A nanobody against ferrous iron transport protein A

The target is ferrous iron transport protein A from Bacillota, a small protein associated with bacterial iron uptake.

Target sequence: MTKLSNLKPGQSGIIKNINLDGSARRRIMQLGITEGESIRVEKYAPLGDPLEISIRGYNLCFRKSEAEKIILV

The binder is a nanobody of 119 residues, with this starting sequence: EVQLVESGGGLVQAGGSLRLSCAASGFTVSLYIMYWYRQAPGKQRVVVASIMDDGYTKYSNSVKGRFTISRDNAKNTVYLQMNSLKPEDTAVYYCARSSIRRSTDIDHWGQGTQVTVSS

Folding the sequences together gives this model.
Amino acid sequence: MTKLSNLKPGQSGIIKNINLDGSARRRIMQLGITEGESIRVEKYAPLGDPLEISIRGYNLCFRKSEAEKIILV
Amino acid sequence: EVQLVESGGGLVQAGGSLRLSCAASGFTVSLYIMYWYRQAPGKQRVVVASIMDDGYTKYSNSVKGRFTISRDNAKNTVYLQMNSLKPEDTAVYYCARSSIRRSTDIDHWGQGTQVTVSS
């Protein structure tokens, strides 16, 4: 299965599952980000963590550990 | 005003150790991603270590197992412990800060401290 953390900059995927919990899940739900959304990796920080993604026209930074819990179609 | 001041560089024999310090002012180090970079003569500045706002650390392959990044939040200071030094580690070492909490961008740099490892 493909995780968000497996994408290279410029690649996109469709969210299948969001296996986050706690404050990370609350943050994502408050932004209205759900399964079925298209998500694109824009860039990685030096040494690969965090990563910047774009979704629904705006940018967020995820820790790599958070991105590992987002499963793509 | 954000300032980063590196210290602790010097001349050391191969196999030796040094500890670099990065004294920060104008912000709280634990709220940002802090980095150590180095620039060898004639080469580009490259990242060697990072410490995340939550304390998680990462290292380049060239220094992994030999260098340790840490911080002392009470002193607002970031450290780089460098062990088993090699001549290839000779460089100016820079402390750097992310632009905001968990950002992929860097917006502040120190002036650097010279490390020279003799064979």

The site on the target comprises strand residues E42, K43, Y44, L51, E52 and C61, and loop residues A45, P46, L47, D49, P50 and R63. It sets a largely nonpolar loop among charged side chains. Numbering is sequential along each chain and follows no antibody scheme. All structures and binding effects described here are computed rather than measured, and may be mistaken.

The first step is K58V, in the binder's CDR2, and for this variant binding probably deteriorates. K58 lies against target L47 and D49, whereas the valine variant cannot be placed reliably. A short, branched side chain presumably lacks both the reach of lysine and its positive charge near the aspartate. The starting sequence remains the working design, the best so far and the basis for the next mutation.

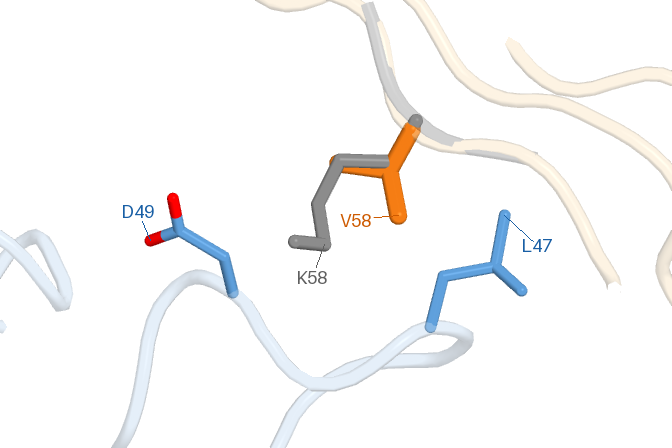
K58V laid onto the earlier pose, with the old side chain gray, the new one orange, and target L47 and D49 blue. These views use one predicted model apiece and draw its polar contacts as dashes; the description keeps to bonds found in a majority of the models.

The binder with T104M, in CDR3, is predicted to be a far weaker hit than the working design. T104 nestles against target K43, Y44, A45 and E52, and with methionine no dependable pose emerges. The longer side chain may not fit so closely bounded a space. Threonine stays.

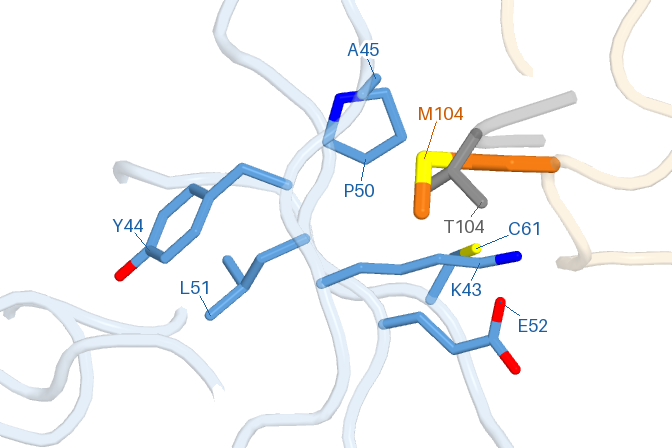
T104M with target K43, Y44, A45, P50, L51, E52 and C61.

For S103I, also in CDR3, the model indicates impaired binding. S103 only grazes target A45, P50 and C61, which might suggest room for more nonpolar surface, but isoleucine leaves the binding geometry uncertain. Its branched bulk may be ill shaped for the gap, and the mutation is dropped.

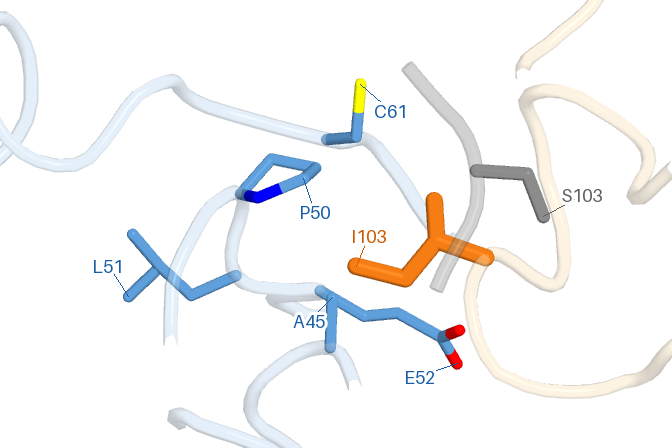
S103I with target A45, P50, L51, E52 and C61.

The predicted outcome of T104N is a loss of binding. Threonine's fit against target K43 through A45 and E52 gives way to no well-defined arrangement. Asparagine is polar and fairly small, so the result suggests that threonine's particular shape, with a methyl and a hydroxyl close to the backbone, matters. T104 is retained.

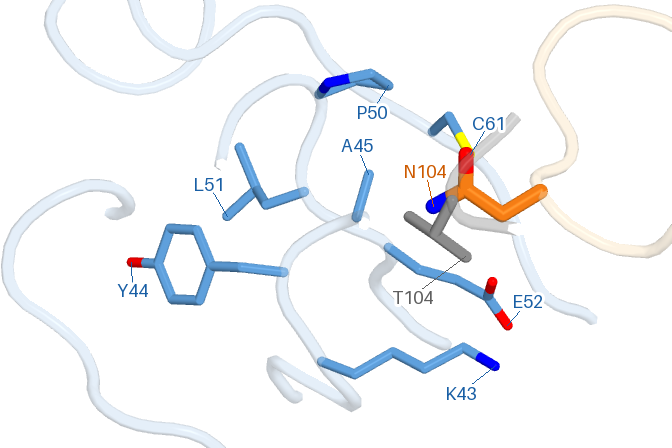
T104N with target K43, Y44, A45, E52 and their neighbors.

When it comes to M52W, in CDR2, binding is expected to get worse. M52 rests on target D49, P50 and R63, while the tryptophan variant has no trustworthy placement. A large, rigid ring system probably cannot settle where the slender methionine does, and it is not adopted.

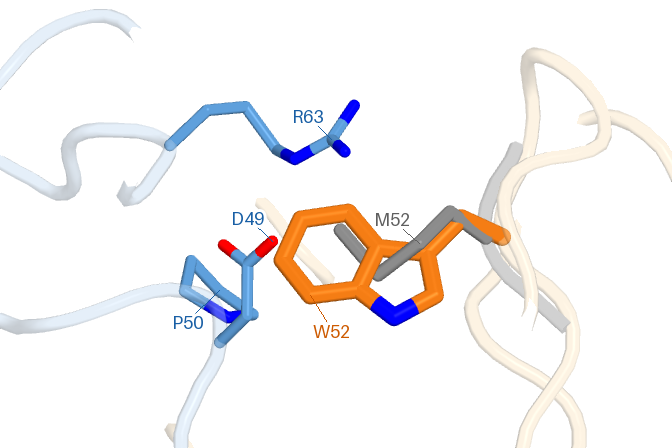
M52W laid onto the earlier pose, beside target D49, P50 and R63.

Variant D105N, in CDR3, is predicted to preserve affinity. D105 forms a salt bridge with target K43, and asparagine replaces it with a hydrogen bond to the same lysine. A neutral partner of similar shape thus appears to serve about as well as a charged one. With no advantage in the exchange, the working design keeps aspartate.

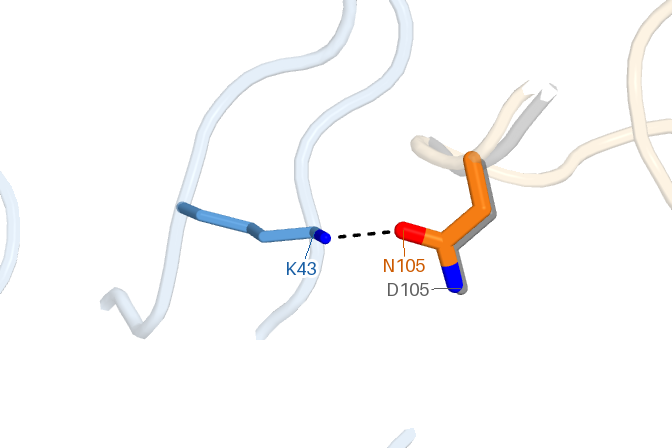
D105N beside target K43.

For the Y35N variant, in CDR1, binding probably persists unchanged. Y35 leans on target P46, whereas asparagine makes no lasting contact with the target. Target P50 meanwhile loses its contact with binder M52 and gains one with binder T104. That shift may offset the missing ring, or the ring may contribute little. The working design is left as it is.

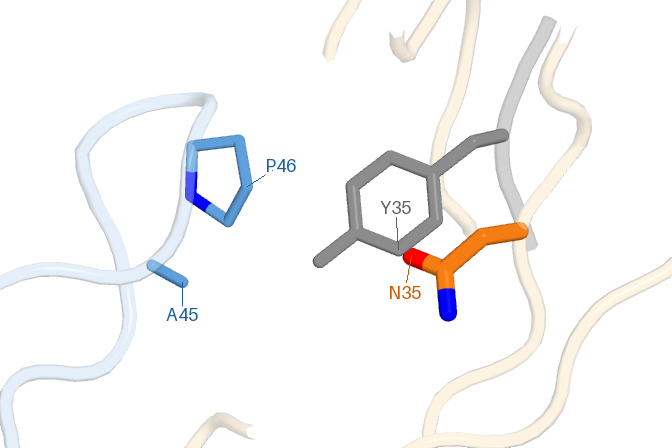
Y35N beside target A45 and P46.

With D105H, the binder is modelled as a weaker hit than the working design. In place of the salt bridge to target K43 there is no reliable structure to inspect. Because neutral asparagine is tolerated here, the size or geometry of the histidine ring is a likelier cause than the lost charge. D105 stays.

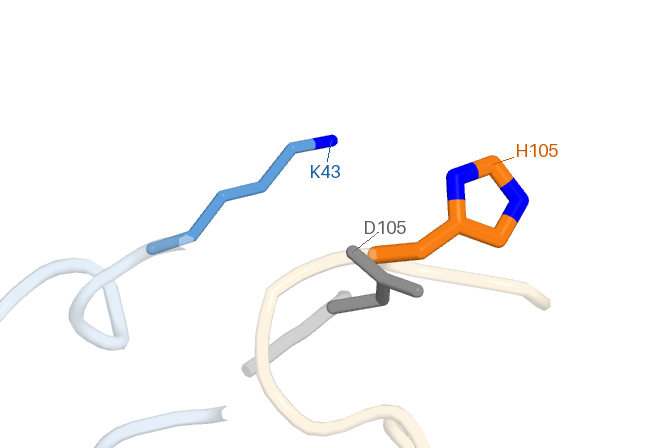
D105H beside target K43.

The model's output for T104E is impaired binding. The variant cannot be positioned with confidence, so nothing definite succeeds threonine's contacts. Glutamate could in principle pair with target K43, but it also brings a negative charge toward target E52. Like methionine and asparagine, it extends farther than threonine, which points to limited room as the shared difficulty. It is set aside.

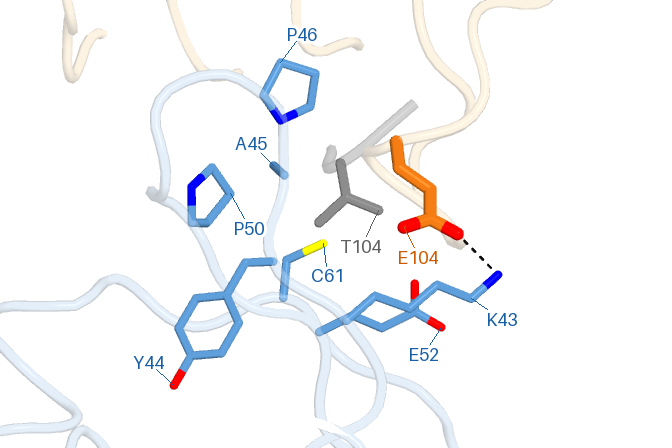
T104E with target K43, Y44, A45, P46, P50, E52 and C61.

The computed outcome of I33D, in CDR1, is a large loss of binding. I33 covers the ring of target P50, and the aspartate variant finds no convincing pose. A carboxylate is costly to strip of water against a nonpolar ring, and nearby target D49 may also repel it. Isoleucine is kept.

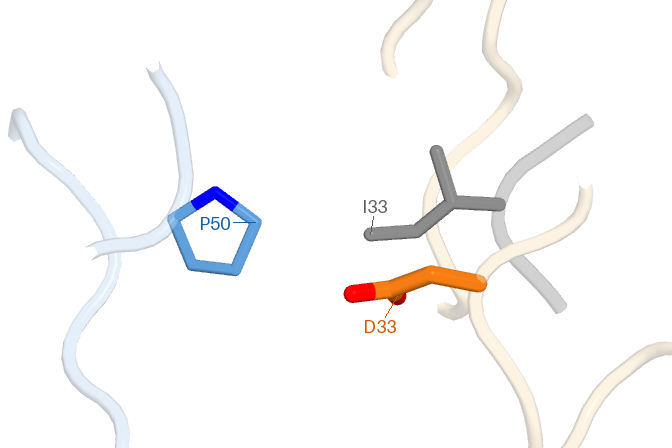
I33D beside target P50.

As for Y35W, predicted binding gets worse. Tyrosine meets target P46, but with tryptophan the complex becomes ill defined. Since the smaller asparagine is accepted, this position seems more sensitive to added bulk than to loss of the proline contact. Y35 remains.

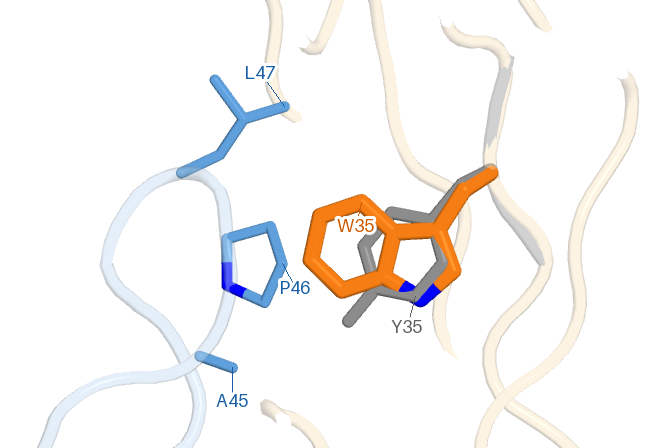
Y35W laid onto the earlier pose, beside target A45, P46 and L47.

Variant Y56S, in CDR2, is predicted to enhance affinity. Y56 only brushes target D49 and R63, whereas serine forms a hydrogen bond to R63. Elsewhere, the binder's framework residue Y37 comes against target P46, and its CDR3 residue R102 gains a salt bridge with target E52. Removing a bulky, little-used ring may let the whole binding face seat more closely. Y56S enters the working design.

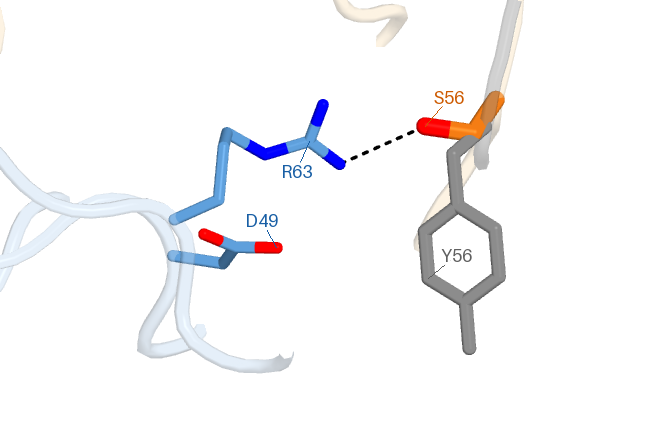
Y56S beside target D49 and R63.

For the I33Y variant, binding probably weakens. Tyrosine keeps the contact with target P50 and also reaches R63. Binder R101 gains a hydrogen bond to target C61, backbone to backbone, and binder T104 gains a backbone hydrogen bond to target E52. However, binder Y37 leaves target P46, binder M52 leaves target D49, and the salt bridge from binder R102 to target E52 disappears. The larger ring seems to shift the binder, giving up more than it gains, and I33 stays.

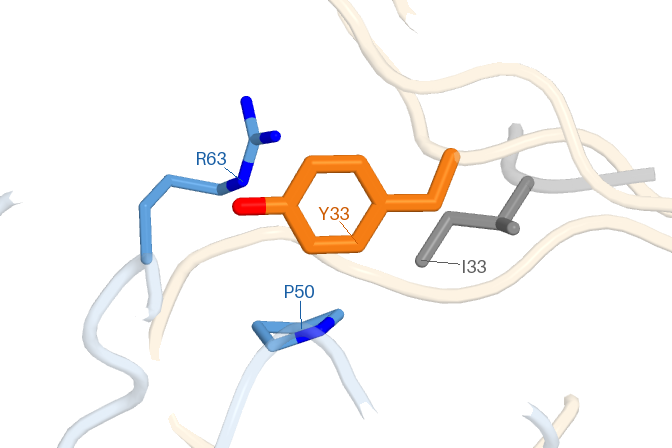
I33Y beside target P50 and R63.

The binder with S103P is computed to be a stronger hit than the working design. Where serine merely skims target A45, P50 and C61, proline sits against C61. Its compact ring offers nonpolar surface without projecting as isoleucine does, and its restricted backbone may steady CDR3 in a suitable shape. S103P is carried forward alongside Y56S.

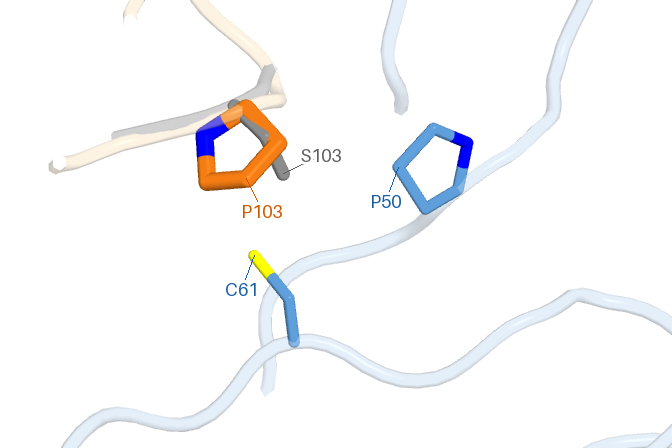
S103P beside target P50 and C61.

For M52L, the model indicates improved binding. Leucine keeps methionine's contacts with target D49 and R63 but gives up P50, while binder K58 gains a salt bridge with target D49. A shorter, less flexible side chain may let CDR2 settle around the aspartate, a reading consistent with the poor result for tryptophan. M52L joins the working design.

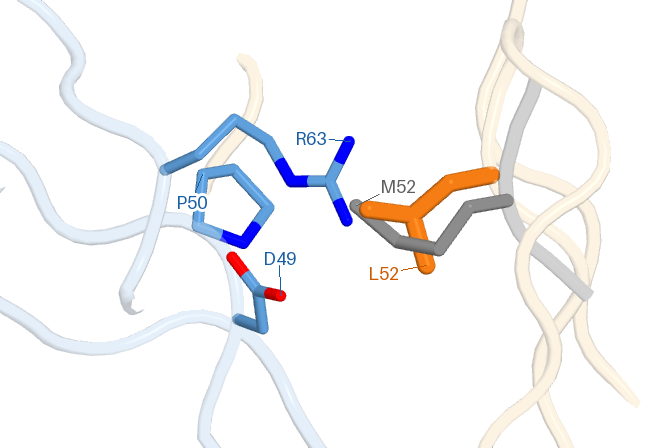
M52L beside target D49, P50 and R63.

The expected outcome of R102Y is a loss of binding. R102 lies along target E52 and forms a salt bridge with it, despite the like charge of target K43 nearby. Tyrosine hardly reaches E52. The hydrogen bond from binder S56 to target R63, which has lapsed in the working design, reappears but apparently does not make up for the lost ion pair. Arginine is retained.

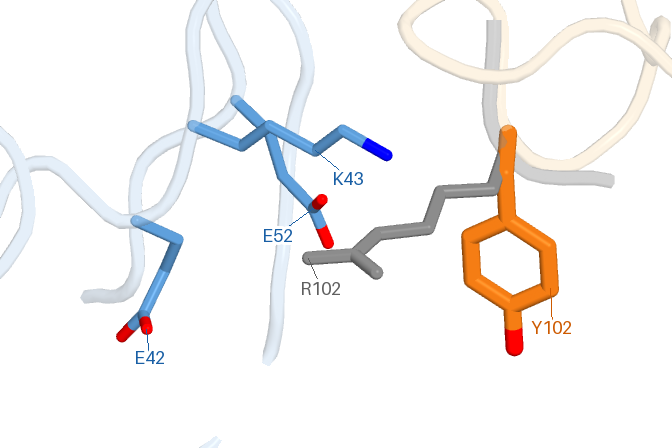
R102Y beside target E42, K43 and E52.

When it comes to P103Y, binding is predicted to decline. Tyrosine contacts target C61 just as proline does, but neighboring binder T104 no longer rests against target E52. The large ring, or the loss of proline's backbone restraint, probably disturbs the seating of CDR3. Proline stays.

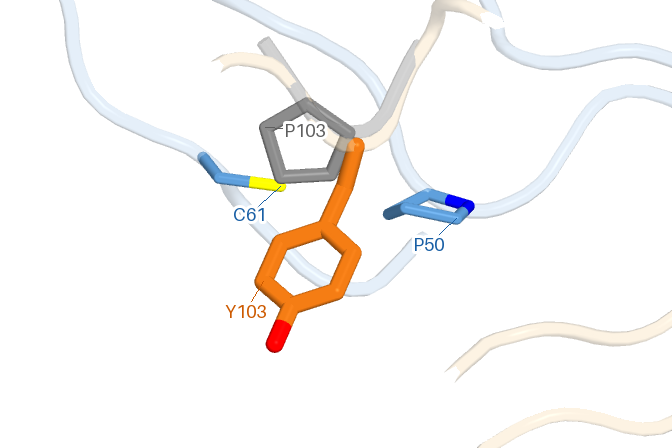
P103Y beside target P50 and C61.

The best design overall carries Y56S, S103P and M52L. Its predicted binding is far better than that of the start, and its interface is modelled with moderate confidence.

Final sequence: EVQLVESGGGLVQAGGSLRLSCAASGFTVSLYIMYWYRQAPGKQRVVVASILDDGSTKYSNSVKGRFTISRDNAKNTVYLQMNSLKPEDTAVYYCARSSIRRPTDIDHWGQGTQVTVSS

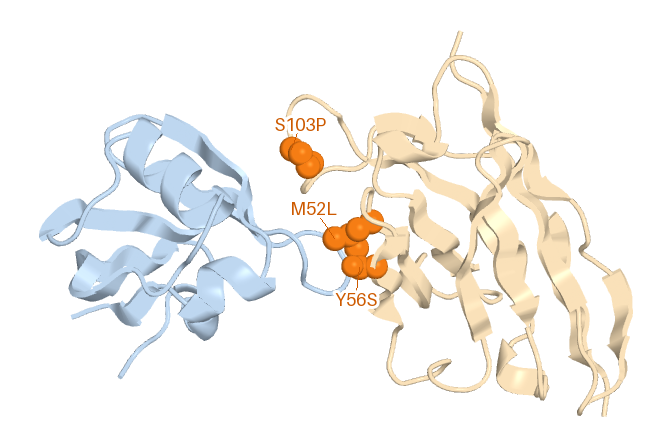
The final complex, with the target pale blue, the binder pale orange, and the side chains that differ from the start as orange spheres.

Against this target, the predictions favor compact side chains in the close-fitting positions, with polar partners for the surrounding charges. In CDR3, they favor proline at 103 against target C61, and threonine at 104 against target K43, Y44, A45, L51 and E52. Arginine at 102 pairs with target E52, and either aspartate or asparagine at 105 serves target K43.

Along the target's loops, they favor isoleucine at binder position 33 on P50, leucine at 52 against D49 and R63, and lysine at 58 spanning L47 and D49, with a small serine at 56. Binder D54 pairs with target R63, and framework residues Y37 and V47 cover target P46, with V47 also meeting L47, although no mutation tests these positions. Binder Y35 also touches P46 but appears replaceable by asparagine.

The changes the predictions disfavor most are aspartate at 33 and methionine at 104. They also count against the other longer side chains tried at 104, isoleucine at 103, and the exchange of the basic residues for valine at 58 or tyrosine at 102. Every aromatic ring introduced, at 33, 35, 52, 102, 103 or 105, lowers predicted binding, so this site appears to reward close fit more than added bulk.